# A helical minibinder against CheD

The target was the probable chemoreceptor glutamine deamidase CheD from Fundidesulfovibrio: MLKDILTENPGVALQYLKVSEGGVYLKPTLVQTVLGSCLGAAFHLPGKGIGAFFHAFLPRRDDYGYQDKGPVYKFVDTAIEHVIGEFMRMGVNPRALRVTLLGGSNGLVDERGGVGLKNVEAAYEALSRHRMTPYQVDTGGGKGRRVFFLTSTGEVEVGLLSGAGRLGGPVLKPKAAALWAAARASTGR

The starting design was a 64-residue minibinder: METRAEFLAQLRRHMIEDIDEYPREVLEFFRKNPGSDPEFRIQMIADFLNHVRLLAEDFRESME

The binder's first helix ran from target Leu2, Leu6 and Leu14, past Tyr16, Lys18 and Val19, to a loop region carrying Phe57, Tyr64, Tyr66 and Lys74. Its second helix crossed the target's Ser37 loop and reached Val34, Arg146 and Leu161 on the strands. All structures were computed rather than measured, and every effect on binding was judged from how a structure prediction model rated the interface.

## Around target Tyr16, Val19 and Ser37

The first design, E21D with E57D, was predicted to be harmless, and the start remained the running best. Both mutations shortened an acid without changing its charge. Binder Asp21 stopped packing against target Lys18 but kept the salt bridge, while position 57 only grazed target Leu161 in either form.

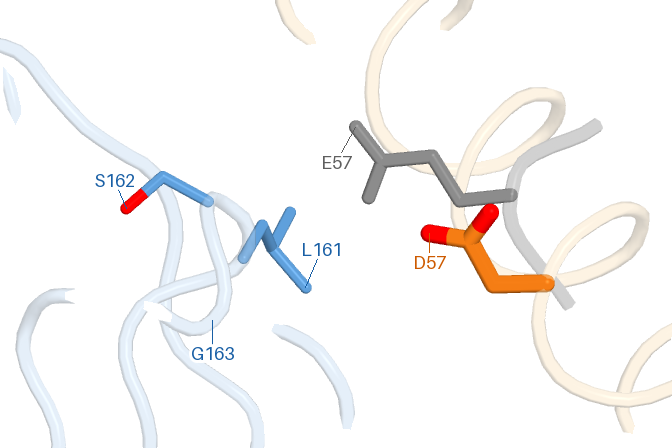
E57D near target Leu161, Ser162 and Gly163, with the old side chain gray, the new one orange and target residues blue. These views use one predicted model apiece and draw its polar contacts as dashes; a bond that most other predictions lack is treated as absent in the text.

Y22I, on the first helix, scored level with the start and was not kept. The tyrosine had rested against target Val19 and Phe57, whereas isoleucine reached only Val19. Binder Glu21 lost its salt bridge to target Lys18, but binder Glu57 gained a hydrogen bond to the backbone of target Ser162, so losses and gains may have balanced.

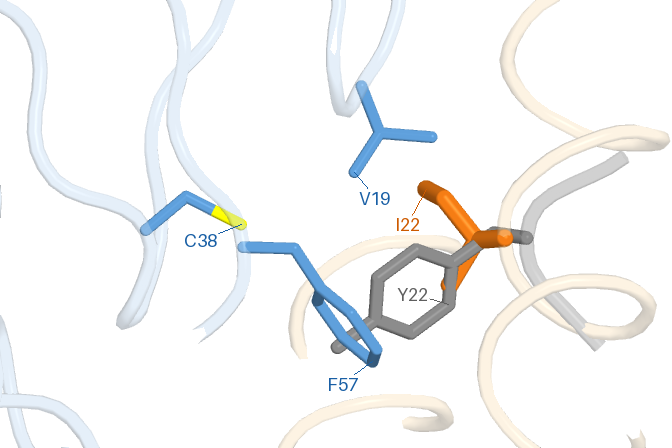
Y22I beside target Val19, Cys38 and Phe57.

Together, F40L and D47P were predicted to impair binding severely. Binder Phe40 had packed against target Tyr64, Val115 and Lys118, and binder Asp47 had hydrogen-bonded to both the side chain and backbone of target Ser37. The variant could not be placed reliably. Proline cannot reproduce those bonds and may have distorted the second helix, though its effect was not separated from the loss of the ring.

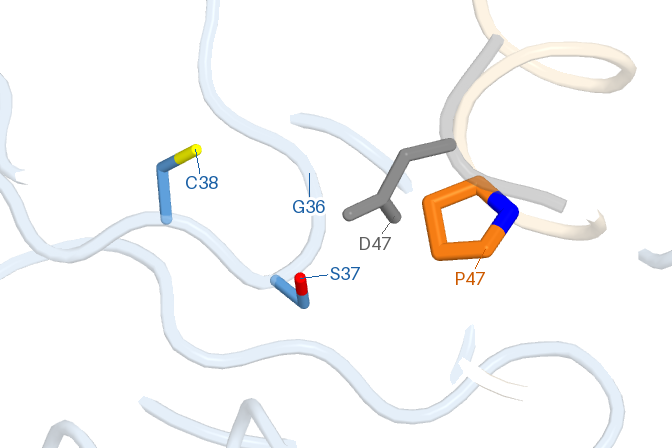
D47P near target Gly36, Ser37 and Cys38, with the variant laid onto the earlier design's pose.

M15Q made no appreciable difference to predicted binding, so the start stayed in place. Glutamine lay against target Tyr16 as methionine had, suggesting that this first-helix contact could accept a polar side chain of similar length.

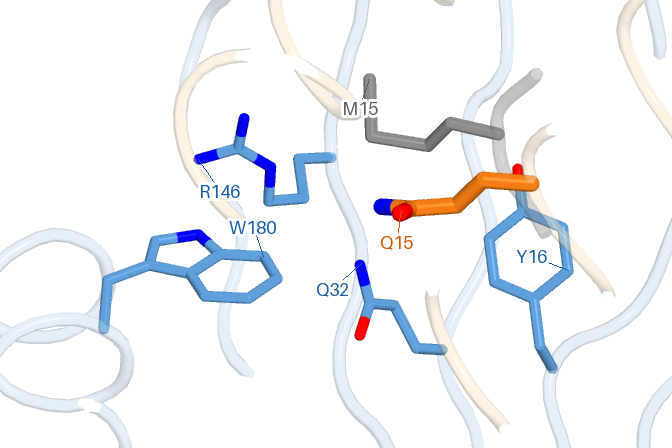
M15Q with target Tyr16, Gln32, Arg146 and Trp180.

D47E with F48A scored above the start and became the running best. Binder Glu47 kept a hydrogen bond to the side chain of target Ser37 but gave up the backbone bond, and position 48 had no lasting target contact before or after. Elsewhere, binder Lys32 gained a salt bridge to target Asp68, and binder Gln43 reached target Gly114. Either the longer acid or the removal of the bulky ring may have let the helices settle differently.

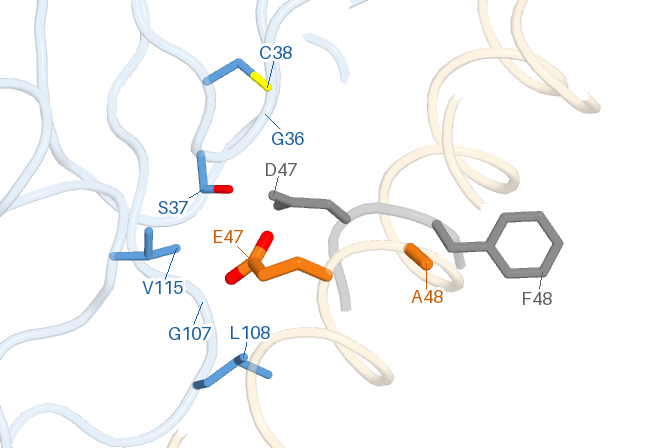
D47E and F48A with target Gly36, Ser37, Cys38 and Val115.

## The loops at target Phe57 and Val115, and the strands at Arg146 and Leu161

The pairing of T3N and Q43F was predicted to be harmful. Binder position 3, in the opening loop, had no steady partner in either form. Binder Gln43 had hydrogen-bonded to the backbone of target Val115; phenylalanine packed against target Val109 and Val115 but could not supply that bond. Binder Asp18 also lost its bond to the backbone of target Val19, and the added hydrophobic contact apparently did not compensate.

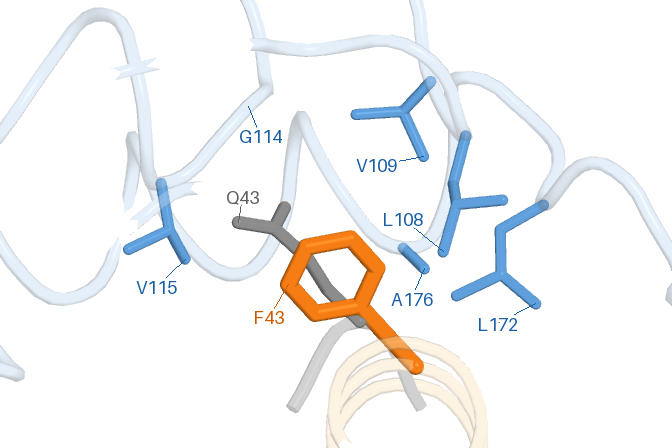
Q43F among target Val109, Gly114 and Val115.

Y22F with K32F left predicted binding about where it was, and neither was carried forward. Binder Phe22 retained the contacts with target Val19, Cys38 and Phe57, so the hydroxyl appeared dispensable. At the end of the first helix, Phe32 still lay against target Tyr66, though the salt bridge to target Asp68 was gone.

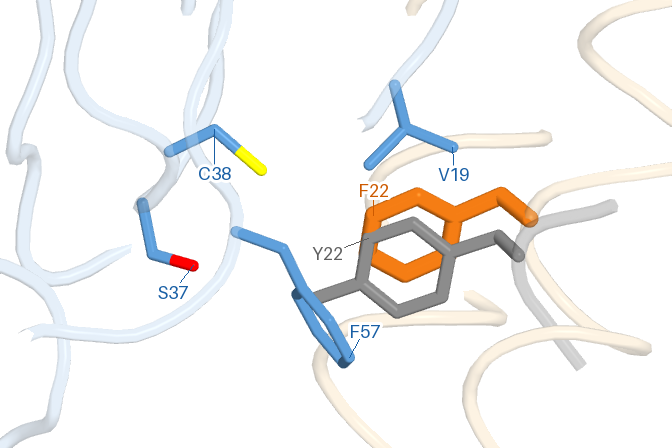
Y22F beside target Val19, Cys38 and Phe57.

On its own, E61A was predicted to be harmless, leaving the running best unchanged. Near the end of the second helix, it replaced a salt bridge to target Arg146 with a glancing touch. That ion pair seemed to contribute little here, as is common for charges exposed to water.

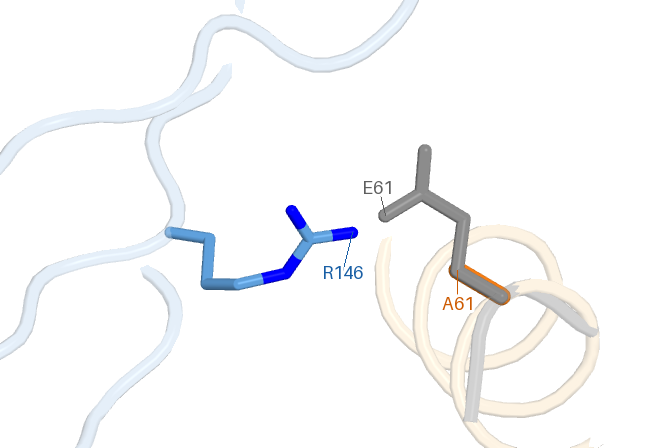
E61A near target Arg146, with the old binder laid onto the new pose.

A design carrying R4Q and Q43H scored on a par with the running best and was set aside. Binder position 4 only skimmed the target's N-terminal region either way. Binder His43 brushed target Gly113 and Gly114 and lacked glutamine's bond to the Val115 backbone. Losing that bond was therefore probably not enough to explain the Q43F design; the bulk or hydrophobicity of phenylalanine may have mattered too.

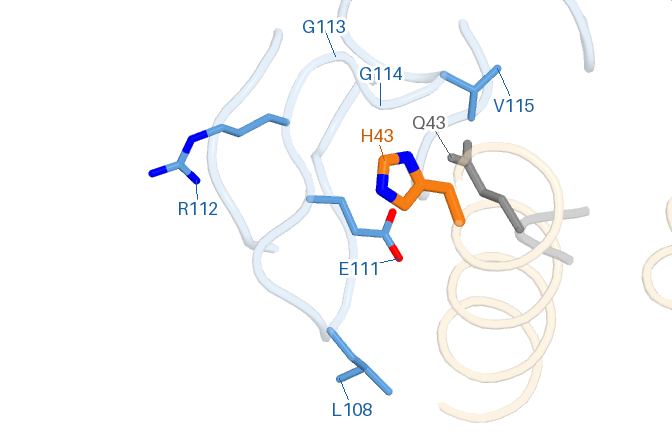
Q43H near target Gly113, Gly114 and Val115.

L54M scored below the running best. On the second helix, Leu54 had sat against target Gly144 and Leu161; methionine kept Gly144 but traded Leu161 for Gly36. Binder Glu57 also lost its packing against target Leu161 and its bond to the backbone of target Gly163. Branched leucine probably fitted this strand surface better than the longer, more flexible methionine.

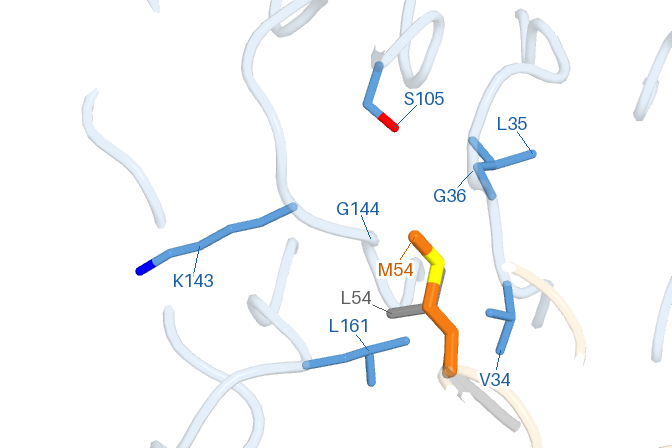
L54M among target Val34, Gly36, Gly144 and Leu161.

## Along the binder's first helix

Combining D18Y with F29S was predicted to impair binding. Binder Tyr18 preserved the hydrogen bond to the backbone of target Val19 but no longer packed against target Tyr16. Binder Ser29 made a hydrogen bond to target Tyr66 in place of phenylalanine's packing against target Leu58 and Tyr64. Uncovering that hydrophobic patch was a plausible cost, as was the extra bulk at position 18.

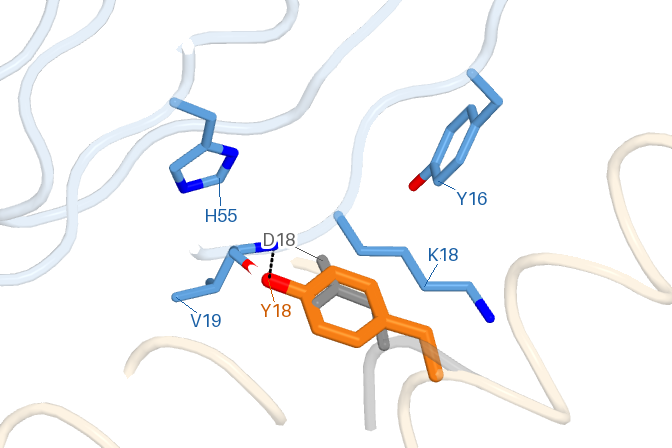
D18Y beside target Tyr16, Lys18, Val19 and His55.

F7Y with E47Q was predicted to be harmless and did not displace the running best. Binder Tyr7 stayed against target Leu2, Leu6 and Leu14, lost Leu30 and added a hydrogen bond to target Gln32. Binder Gln47 engaged target Ser37 as glutamate had, suggesting that hydrogen bonding there did not require a negative charge.

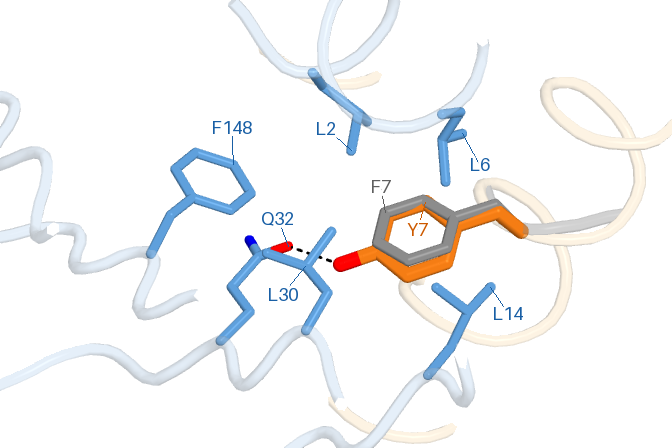
F7Y with target Leu2, Leu6, Leu14, Leu30 and Gln32.

P23N scored far above the running best and took its place. Neither residue made steady contact with the target, so the effect was presumably indirect. Proline inside a helix lacks a backbone hydrogen-bond donor, and replacing it may have relaxed the first helix. Binder Glu21 and Glu25 gained packing against target Val19 and Lys74 respectively, and the backbone of binder Phe29 bonded to target Tyr66. Meanwhile, binder Phe7 drew away from target Leu6, Leu14 and Leu30.

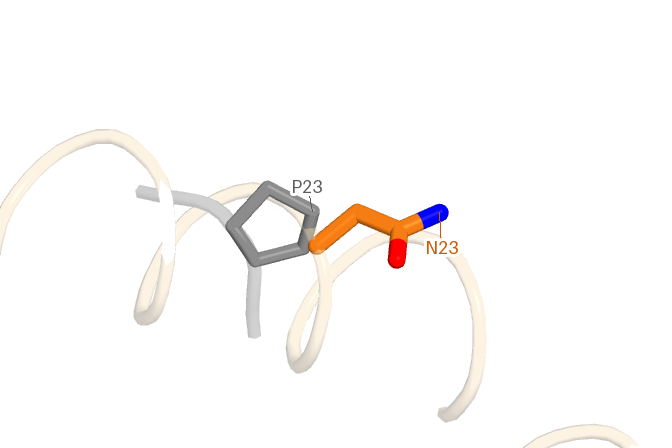
P23N on the binder, with no target residue close enough to be drawn.

## Target Phe57, Lys74 and the C-terminal segment

E25L with A56E was predicted to improve binding greatly, and both were carried forward. Binder Leu25 gave up a hydrogen bond to target Ser20 and a salt bridge to target Lys74, but packed against target Val19 as well as Phe57 and Lys74, a surface suited to a hydrophobic side chain. On the second helix, Glu56 met target Gly169 and Leu172, where alanine had had no steady partner. The pose shifted, bringing binder Ile45 against target Ala183 and binder Arg53 against target Leu167. Either mutation, or both, could have produced the gain.

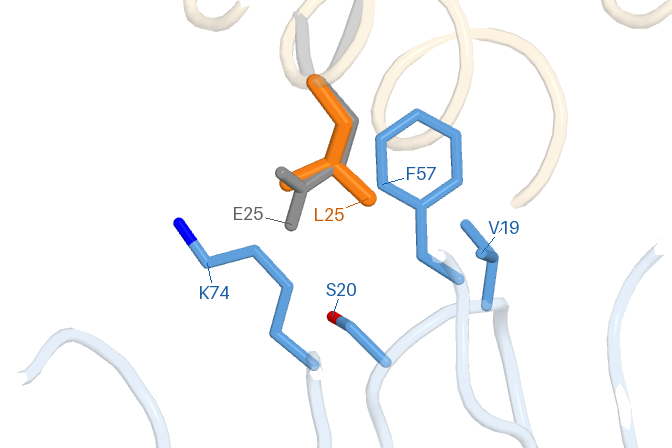
E25L with target Val19, Ser20, Phe57 and Lys74, the old binder laid onto the new pose.

## Target Tyr16, Arg146 and Leu172

H14D with I42A scored about the same as the running best and was not retained. Binder Asp14 still leaned on target Tyr16, while binder Ala42 lost isoleucine's contact with target Thr187. A new salt bridge from binder Glu17 to target Lys18, and contacts between binder Asn23 and target Trp180, may have offset that loss.

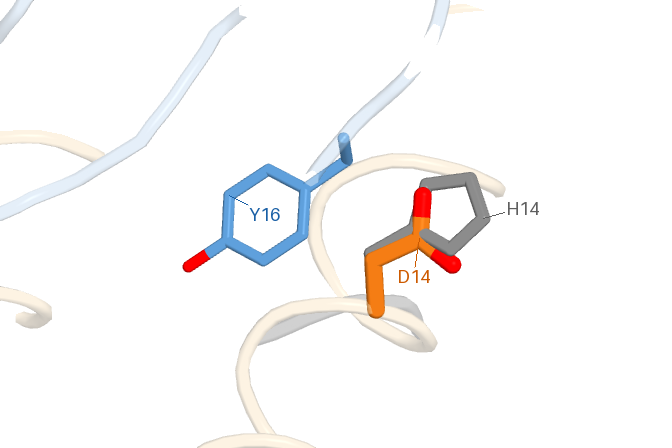
H14D beside target Tyr16.

Introducing D18H and E61H was predicted to be harmful. Binder His18 kept aspartate's hydrogen bonds to target Tyr16 and Val19, but binder His61 lost the salt bridge to target Arg146. Binder Met15 also left target Tyr16, and binder Glu47 lost its bond to target Ser37. Since E61A had been tolerated, a ring at position 18 was again a suspect, although that comparison came from an earlier pose.

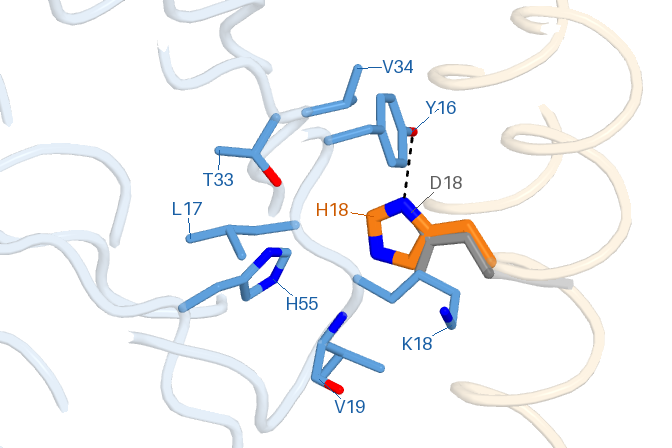
D18H among target Tyr16, Lys18, Val19 and His55.

I19G with N50R scored far below the running best. Glycine removed binder Ile19's packing against target Leu172 and may have loosened the first helix. On the second helix, Asn50 had only grazed target Gly163, and arginine found no lasting partner. The pose moved, breaking the links from binder Lys32 to target Asp68 and from binder Glu47 to target Ser37. The share of each mutation remained unresolved.

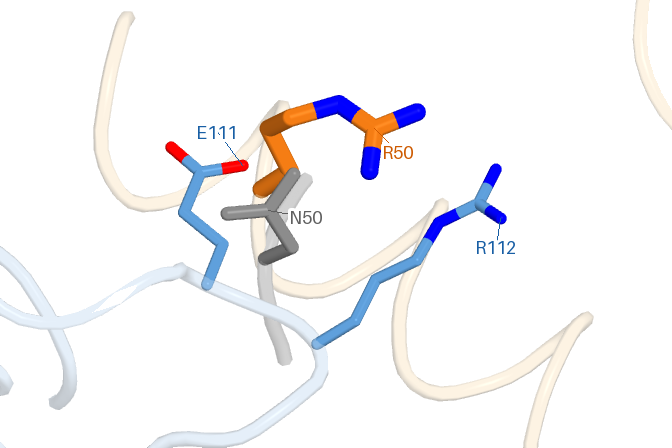
N50R near target Glu111 and Arg112, with the old binder laid onto the new pose.

## The whole interface

The best design overall carried P23N, E25L, D47E, F48A and A56E, and scored far above the start with a confidently predicted interface: METRAEFLAQLRRHMIEDIDEYNRLVLEFFRKNPGSDPEFRIQMIAEALNHVRLLEEDFRESME

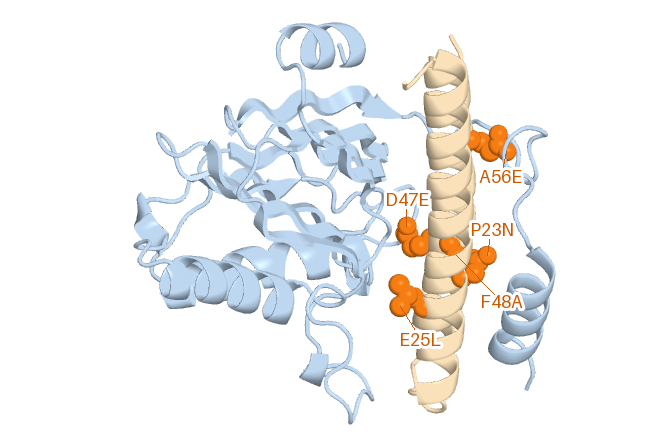
The final complex, with the target pale blue, the binder pale orange and side chains that differ from the start as orange spheres.

The predictions favored hydrophobic cover over target Val19, Phe57, Leu58 and Tyr64, supplied by binder Tyr22, Leu25, Phe29 and Phe40, with phenylalanine or isoleucine also accepted at 22. They preferred leucine to methionine at binder position 54, against target Gly144 and Leu161. The best model also engaged the target's C-terminal segment through binder residues including Ile19, Ile45, Arg53 and Glu56.

Among polar contacts, the favored designs kept a small aspartate at binder position 18, beside target Tyr16 and the Val19 backbone, and a hydrogen-bonding side chain at 47, glutamate or glutamine, for target Ser37. Binder position 43 accepted glutamine or histidine, and the salt bridges from binder positions 32 and 61 appeared expendable in the earlier pose.

The predictions argued against proline within the helices, most clearly at binder position 23, which mattered without any steady target contact. On the weaker evidence of paired mutations, they also disfavored rings at binder position 18, glycine at 19, serine at 29, phenylalanine at 43 and arginine at 50.